# Shaping a minibinder against a peptidase C39 domain

The target, from a Xenorhabdus peptidase C39 domain-containing protein: MSDNLLAGLVLIAGYHGVNLDSQMIKQRFCDENGNVGVTQCLLAAKKNALYARVVKKKIERLKYIQLPALILNKDKSFFILLRAEEDKFLIYDIENKNTKVIDKEKFCNIYTEELLMVSSPKSQGASML

The starting binder, 63 residues forming three helices: MEEFLRFLMKYRFSLKELRFIRSLLFEMLAHAKSEEEIKFIIKAIRIIEEMEKEAERKERKRR

Co-folded model of the target and the binder:
Amino acid sequence: MSDNLLAGLVLIAGYHGVNLDSQMIKQRFCDENGNVGVTQCLLAAKKNALYARVVKKKIERLKYIQLPALILNKDKSFFILLRAEEDKFLIYDIENKNTKVIDKEKFCNIYTEELLMVSSPKSQGASML
Amino acid sequence: MEEFLRFLMKYRFSLKELRFIRSLLFEMLAHAKSEEEIKFIIKAIRIIEEMEKEAERKERKRR
């Protein structure tokens, strides 16, 4: 497990105008082994005025959802999904600090159909509630 | 990397999306290790900044 999940959450929080303190989150929200996983990230988001949830979405639905979001890869790594089009996906590889465009076939091979969606109550997402 | 730039220029992005992508490009620049990476990232940043200027003009017109 890696700090890349928390790093991704911090980046997406910045998109929503929320400054997350990653060191405080590691200190206050880690599990019994000192790790910050999906559950800990959900709790940390809630405590910092963000709404985050894990959802299951088929690849064809990704063009319609609120982005950016964290995609959960089969190899247990994480990408930020920035844009989904019919046959191409723009991602940010958090660990390698690199943007990539991945075609649909390659994306299908890495994508678990689960992602962490993040919204802010003070943004467009909050008004739609 | 060439495909990334083509993707950016092919599709429309909101100002908020462009600003986020730019922040990611700066993160990449801070960790770049080769002159080739740095040159590419700087080129991408310049393109994003031009796209931001255009998006800002369009948002002012849509009021």

Binder helix 1 and the following loop lie across target strands, where L90 and V101 sit among the charged R83, E85 and K88. Binder helix 2 covers a largely hydrophobic target patch around L11, Y15 and L82, then reaches toward the target's Y92, K97 and N98.

Every structure and outcome here is computed, and none comes from a laboratory measurement. All mutations are in the binder, and each mutant is built from and compared with the running best, initially the starting design.

## Helix 2 and the hydrophobic patch

What happens with S23K and E27T in helix 2, plus I47L in helix 3?

Result: The set is predicted to be harmless but no improvement, so it is not kept. Positions 23 and 47 make no lasting target contact before or after, and threonine at 27 rests against target K97 as glutamate does.

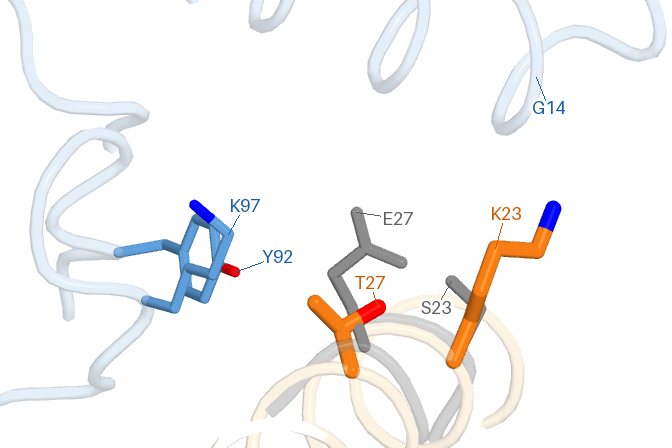
E27T and S23K near target G14, Y92 and K97, with old side chains gray, new ones orange and target residues blue. These views use one predicted model apiece and draw its polar contacts as dashes; the text counts only contacts that most of the models share.

How does the binder respond to Y11F in the loop, with F20Q and L24N in helix 2?

Result: Predicted affinity decreases sharply. In the running best, binder Y11 touches target E85, while binder F20 and L24 cover the hydrophobic patch, sharing target L11 and L82. The mutant cannot be placed reliably, plausibly because polar amides make poor partners for that greasy surface.

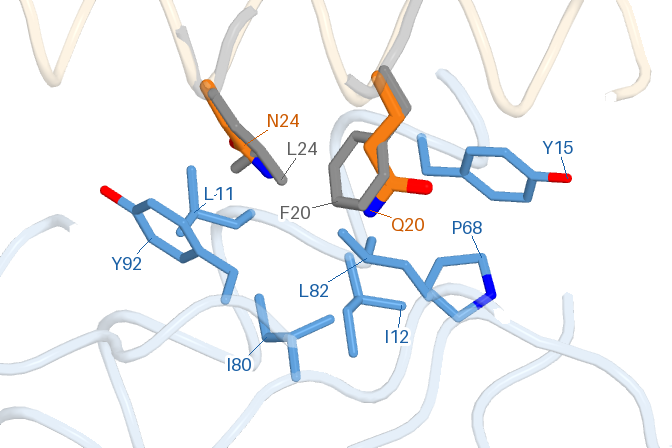
F20Q and L24N, overlaid on the earlier pose, among target L11, Y15, L82 and Y92.

What if three charged residues of helix 2 change, through K16M, E17L and E27K?

Result: This is expected to reduce affinity greatly. The original side chains lean on target Y15, form a salt bridge with target R83 and touch target K97, respectively. Lysine at 27 might repel that K97, but no dependable bound arrangement emerges to check the idea.

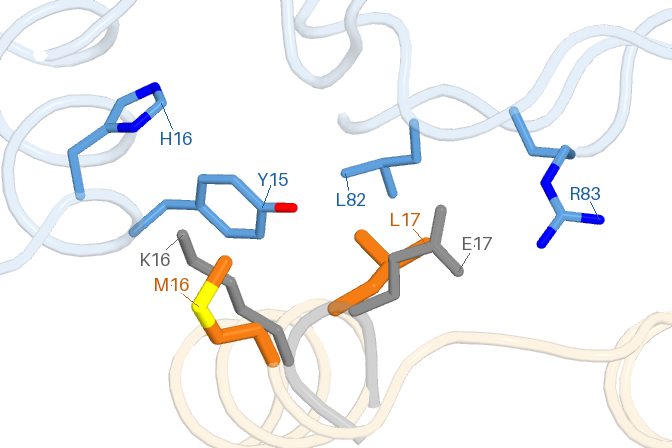
K16M and E17L, overlaid on the earlier pose, near target Y15 and R83.

Where do E17A, F20M and I21N, all in helix 2, lead?

Result: They are predicted to diminish binding severely, leaving its geometry uncertain. Alanine cannot pair with target R83, methionine replaces the ring on the hydrophobic patch, and asparagine makes a position grazing target L90 polar. Their effects cannot be separated here.

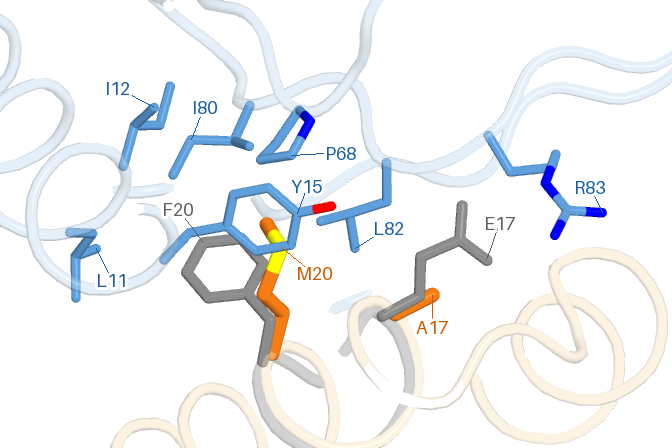
F20M and E17A, overlaid on the earlier pose, facing target Y15, L82 and R83.

What about E17Q and E27T, with E2K in helix 1?

Result: Predicted affinity is essentially unchanged, and the starting design stays. Position 2 has no stable target contact either way, and binder T27 just brushes target Y92. Binder Q17 only skims target Y15 and R83, which suggests that the salt bridge at 17 is dispensable.

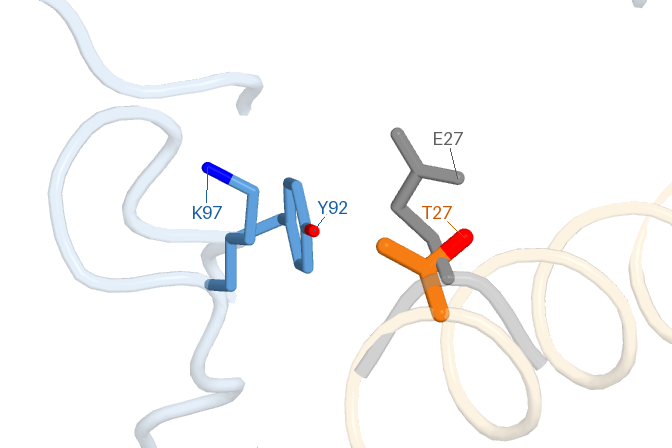
E27T beside target Y92 and K97.

How does E27T fare alongside E36K and I47L in helix 3?

Result: The combination is predicted to be neutral and is set aside. Neither helix 3 position engages the target, and threonine at 27 lightly touches target Y92 and K97. A negative charge there appears unnecessary.

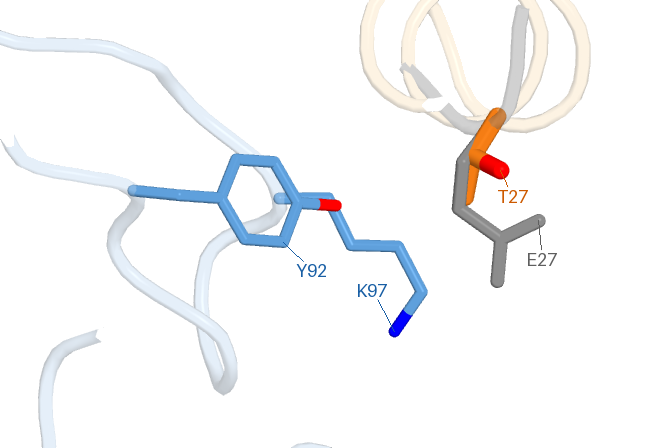
E27T with target Y92 and K97.

## Helix 1, the loop and helix 2

What follows from F4D in helix 1, R12F and F13E in the loop, and E27W?

Result: A large drop in affinity is predicted, with no trustworthy placement. Binder F4 and F13 normally both cover target L90, and burying carboxylates there would probably be costly. The bulky rings at 12 and 27, positions that contact target R83 and K97 respectively, may also contribute.

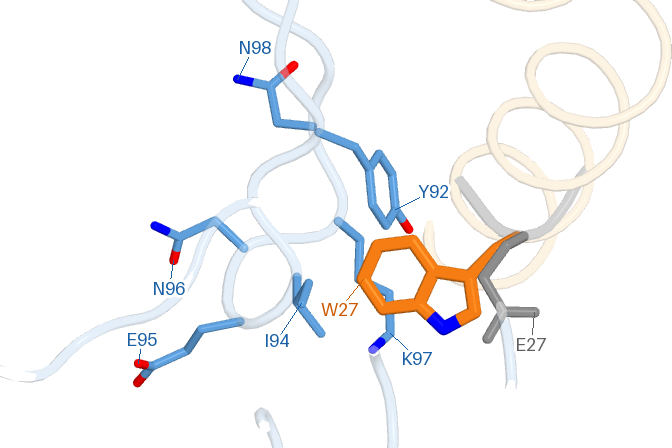
E27W, overlaid on the earlier pose, near target Y92, K97 and N98.

How do F7H in helix 1, E17V and F20Y play out?

Result: They are predicted to be very harmful, and the binder finds no convincing position. Binder F7 ordinarily lies against target R83, E85, K88, L90 and V101, where histidine would offer less nonpolar surface. Tyrosine at 20 would bring a hydroxyl to the hydrophobic patch, and valine at 17 cannot form a salt bridge.

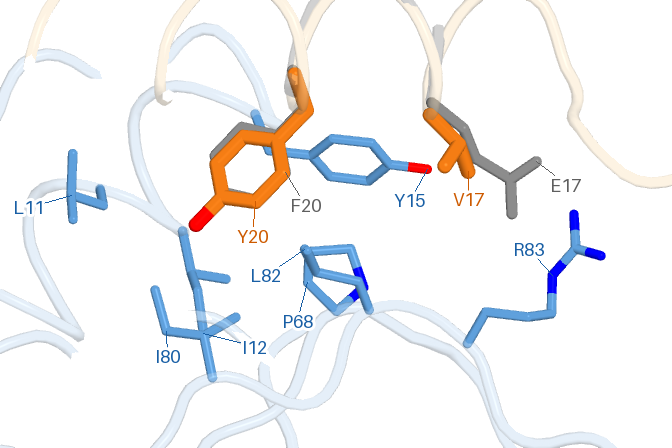
F20Y and E17V, overlaid on the earlier pose, near target Y15, P68, I80 and R83.

What is the effect of R12E, E17Q and L24I?

Result: Predicted affinity holds about level, so the running best stands. Position 12 keeps its hydrogen bond to target R83 despite the charge reversal, presumably because the bond uses the backbone. Binder I24 retains target L82 and Y92 but loses target L11. The salt bridge at 17 and binder F13's contact with target L90 also go, at no evident net cost.

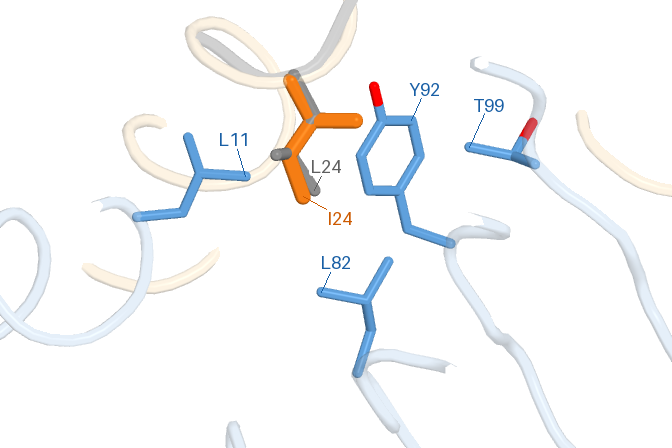
L24I among target L11, L82, Y92 and T99.

What comes of combining F4N, R12Y, F20W and M28T?

Result: The mutations are expected to reduce affinity steeply, and the modelled complex is unreliable. Tryptophan may crowd the hydrophobic patch. Smaller polar residues replace binder F4, which covers target L90 and T99, and binder M28, which meets target Y92, N98 and T99. The role of tyrosine at 12 is unresolved.

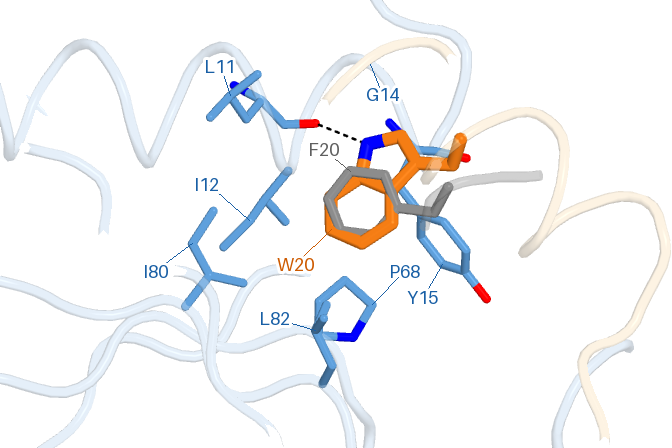
F20W among target L11, I12, Y15, P68, I80 and L82.

And if the mutations are E3R, F4W, K16V and M28F?

Result: Predicted affinity decreases greatly, with no well-defined binding mode. Binder E3 normally forms a salt bridge with target K88, which arginine would tend to repel. Larger side chains at 4 and 28 may fit the target strands poorly, and valine at 16 may fall short of target Y15.

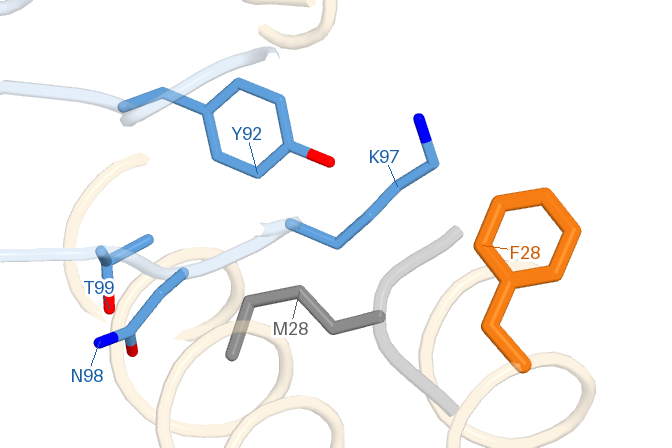
M28F, overlaid on the earlier pose, beside target Y92, K97, N98 and T99.

## Helix 3 and the target strands

What do E17A and E27T do when joined by E37R and I47L in helix 3?

Result: This set is predicted to boost binding, and all four mutations enter the running best. Glutamate at 37 has no persistent target contact, whereas the longer arginine hydrogen-bonds to target N98 and the backbone of target K97. Binder A17 gives up the salt bridge, T27 makes only glancing contact, and L47 stays off the interface.

The new hydrogen bonds are a likely explanation, since E27T and I47L also occur in neutral mutants. Still, no mutant isolates E37R.

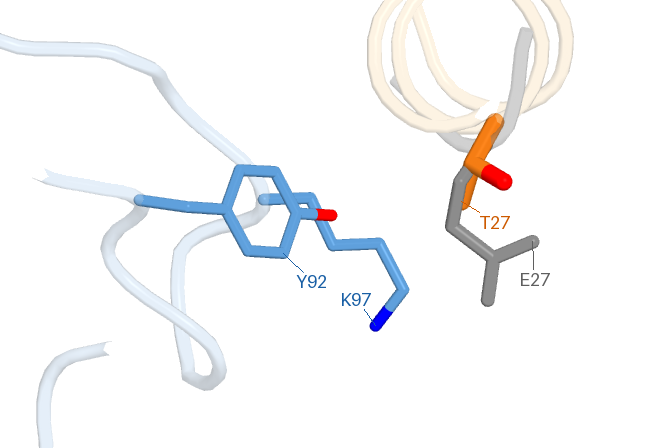
E27T next to target Y92 and K97.

From this running best, what happens with Y11R, F13L, K16E and the reversal R37E?

Result: The mutations are predicted to diminish binding drastically, and no credible pose remains. Glutamate at 37 cannot donate arginine's hydrogen bonds. The other mutations alter side chains that touch target E85, R83, L90 and Y15, so the cause may be spread across the interface.

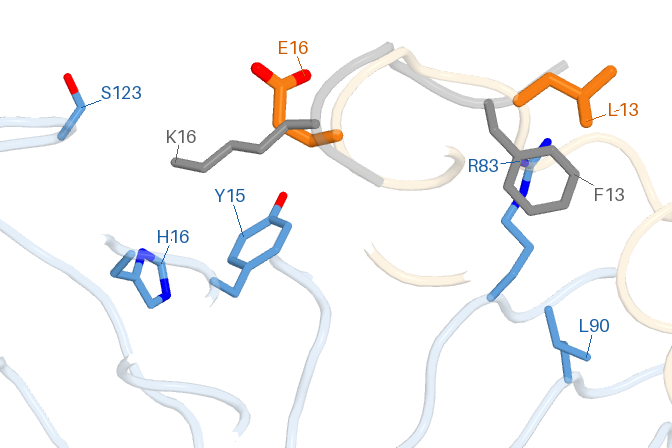
K16E and F13L, overlaid on the earlier pose, near target Y15, R83 and L90.

How does a mutant carrying F4L, Y11P, F20T and M28I compare?

Result: Its predicted affinity is far lower and its placement doubtful. Three aromatic rings disappear, including binder F20 from the hydrophobic patch, which threonine is probably too small to cover. Proline may also distort the loop, and branched isoleucine may not follow methionine's path along target Y92.

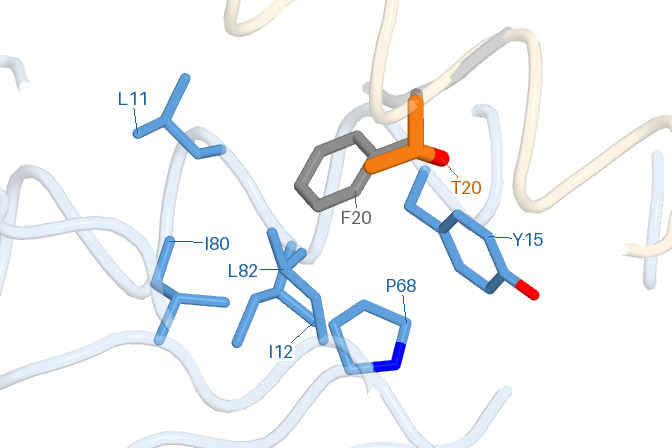
F20T, overlaid on the earlier pose, facing target L11, Y15, P68 and L82.

## The binder loop beside target R83 and E85

What should we expect from R12N, F13Y and T27D?

Result: Together they are predicted to be strongly harmful. Position 12 loses its backbone hydrogen bond to target R83, and the ring at 13 leaves target R83 and L90 for target L129. Binder F7 and M28 also lose target K88 and N98, respectively.

Binder D27 gains a salt bridge to target K97 and a hydrogen bond to target Y92, while binder K10 and Y11 gain polar contacts with target E85. These additions apparently cannot offset the disturbed packing.

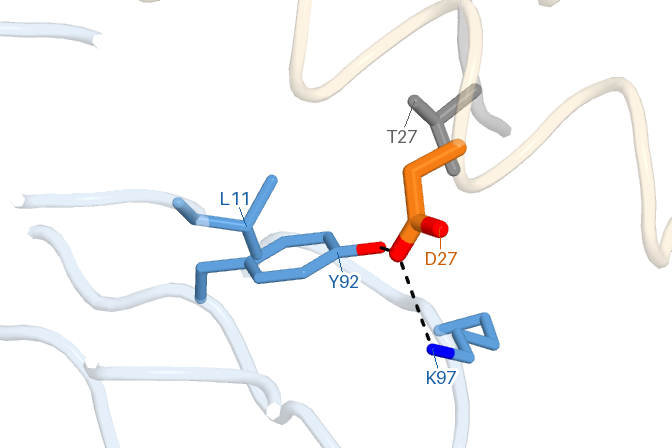
T27D with target L11, Y92 and K97.

What about M1L at the N-terminus, Y11R in the loop and I21Y in helix 2?

Result: Predicted affinity decreases markedly. Binder R11 forms a salt bridge with target E85 but also approaches the like-charged target R83. Binder Y21 packs against target L82 and L90, and position 1 remains marginal. Binder E3 loses its salt bridge and binder F13 loses target L90, so repulsion or crowding may be shifting the fit.

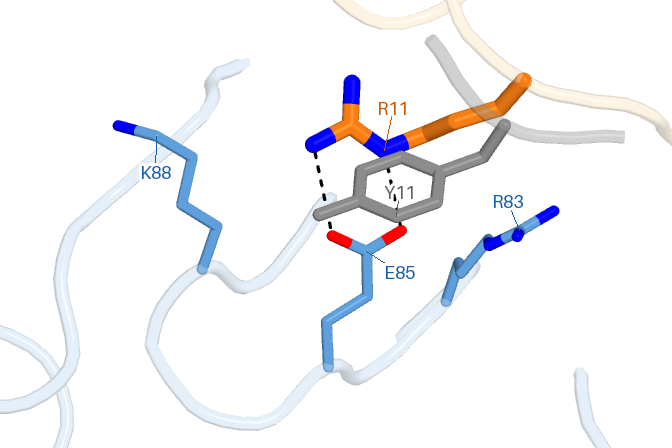
Y11R near target R83, E85 and K88.

Where do E3Y, F13W and R37T take the design?

Result: They are expected to reduce affinity substantially. Binder Y3 touches target K88 and V101 without a salt bridge, and binder T37 loses the hydrogen bonds to target K97 and N98. Tryptophan at 13 retains its packing partners, but the backbone bond at 12 and binder M28's contact with target Y92 vanish. The lost polar contacts plausibly add up.

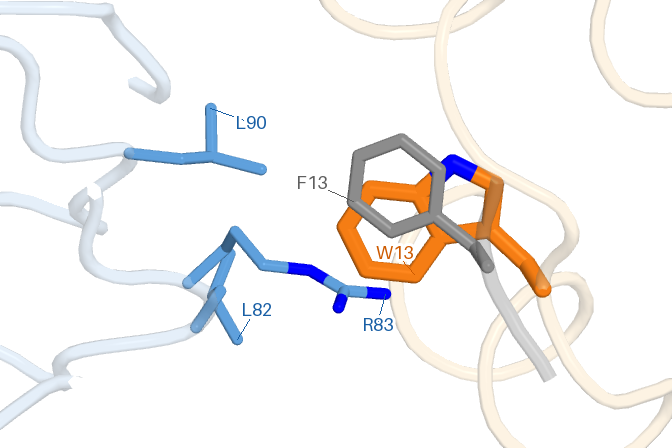
F13W against target L82, R83 and L90.

How do F4H, F7Y, Y11R and F13Y affect the complex?

Result: A steep loss of binding is predicted, and the binder's position becomes uncertain. All three phenylalanines touch target L90 in the running best, and each becomes more polar, which probably suits that leucine poorly. Arginine at 11 may again sit uneasily near target R83.

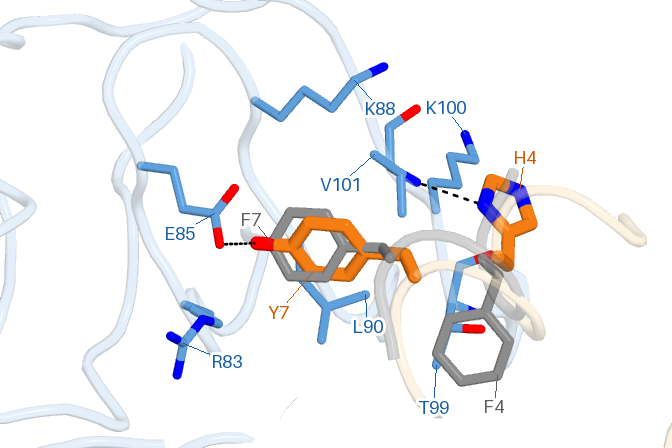
F7Y and F4H near target K88, L90, T99 and V101.

What happens with R12Q in the loop, plus E52M and K58R in helix 3?

Result: The trio is predicted to be helpful and is carried forward. Glutamine at 12 keeps the backbone hydrogen bond to target R83, while positions 52 and 58 have no regular target contact before or after. The contacts do not explain the gain, and no single mutation can be credited.

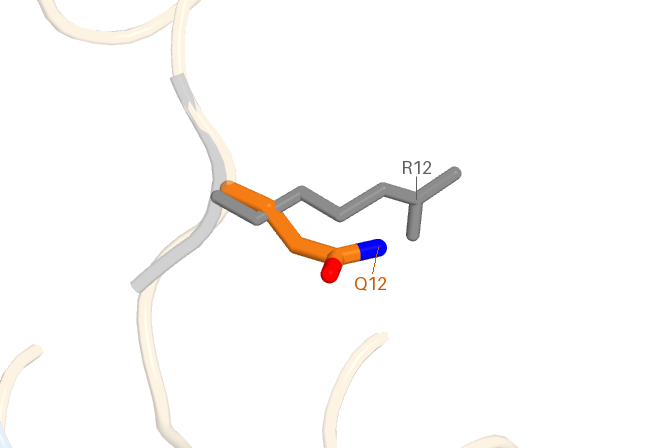
R12Q, with no target residue close enough to be drawn.

## What this target wants from a binder

The best design overall carries R12Q, E17A, E27T, E37R, I47L, E52M and K58R, and its predicted affinity exceeds that of the starting design.

Its sequence: MEEFLRFLMKYQFSLKALRFIRSLLFTMLAHAKSEERIKFIIKAIRLIEEMMKEAERRERKRR

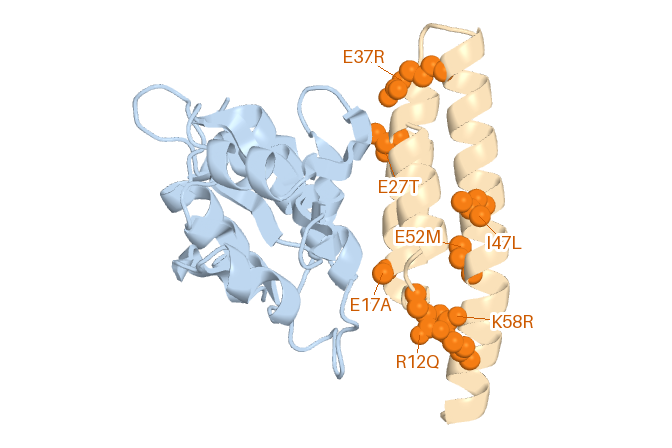
The whole final complex, with the target pale blue, the binder pale orange and side chains that differ from the start as orange spheres.

The predictions favor keeping two hydrophobic clusters. Binder F4, F7 and F13 surround target L90, while binder F20, L24 and M28 run from the patch at target L11 and L82 to target Y92. Every mutant that replaces one of these phenylalanines or the methionine fares far worse, though always with other mutations present. Position 24 appears to tolerate isoleucine.

Around those clusters, the predictions favor glutamate at 3 for target K88, tyrosine at 11 for target E85, lysine at 16 for target Y15, and arginine at 37 for target K97 and N98. At 12, the backbone hydrogen bond to target R83 seems more important than charge. Positions 17 and 27 accept small, uncharged side chains.

The predictions discourage combinations that make the clusters polar, resize their rings or pull the loop off the target strands. They also give reason to check what a new salt bridge costs elsewhere, since mutants that gain one while losing established contacts are predicted to bind much more weakly.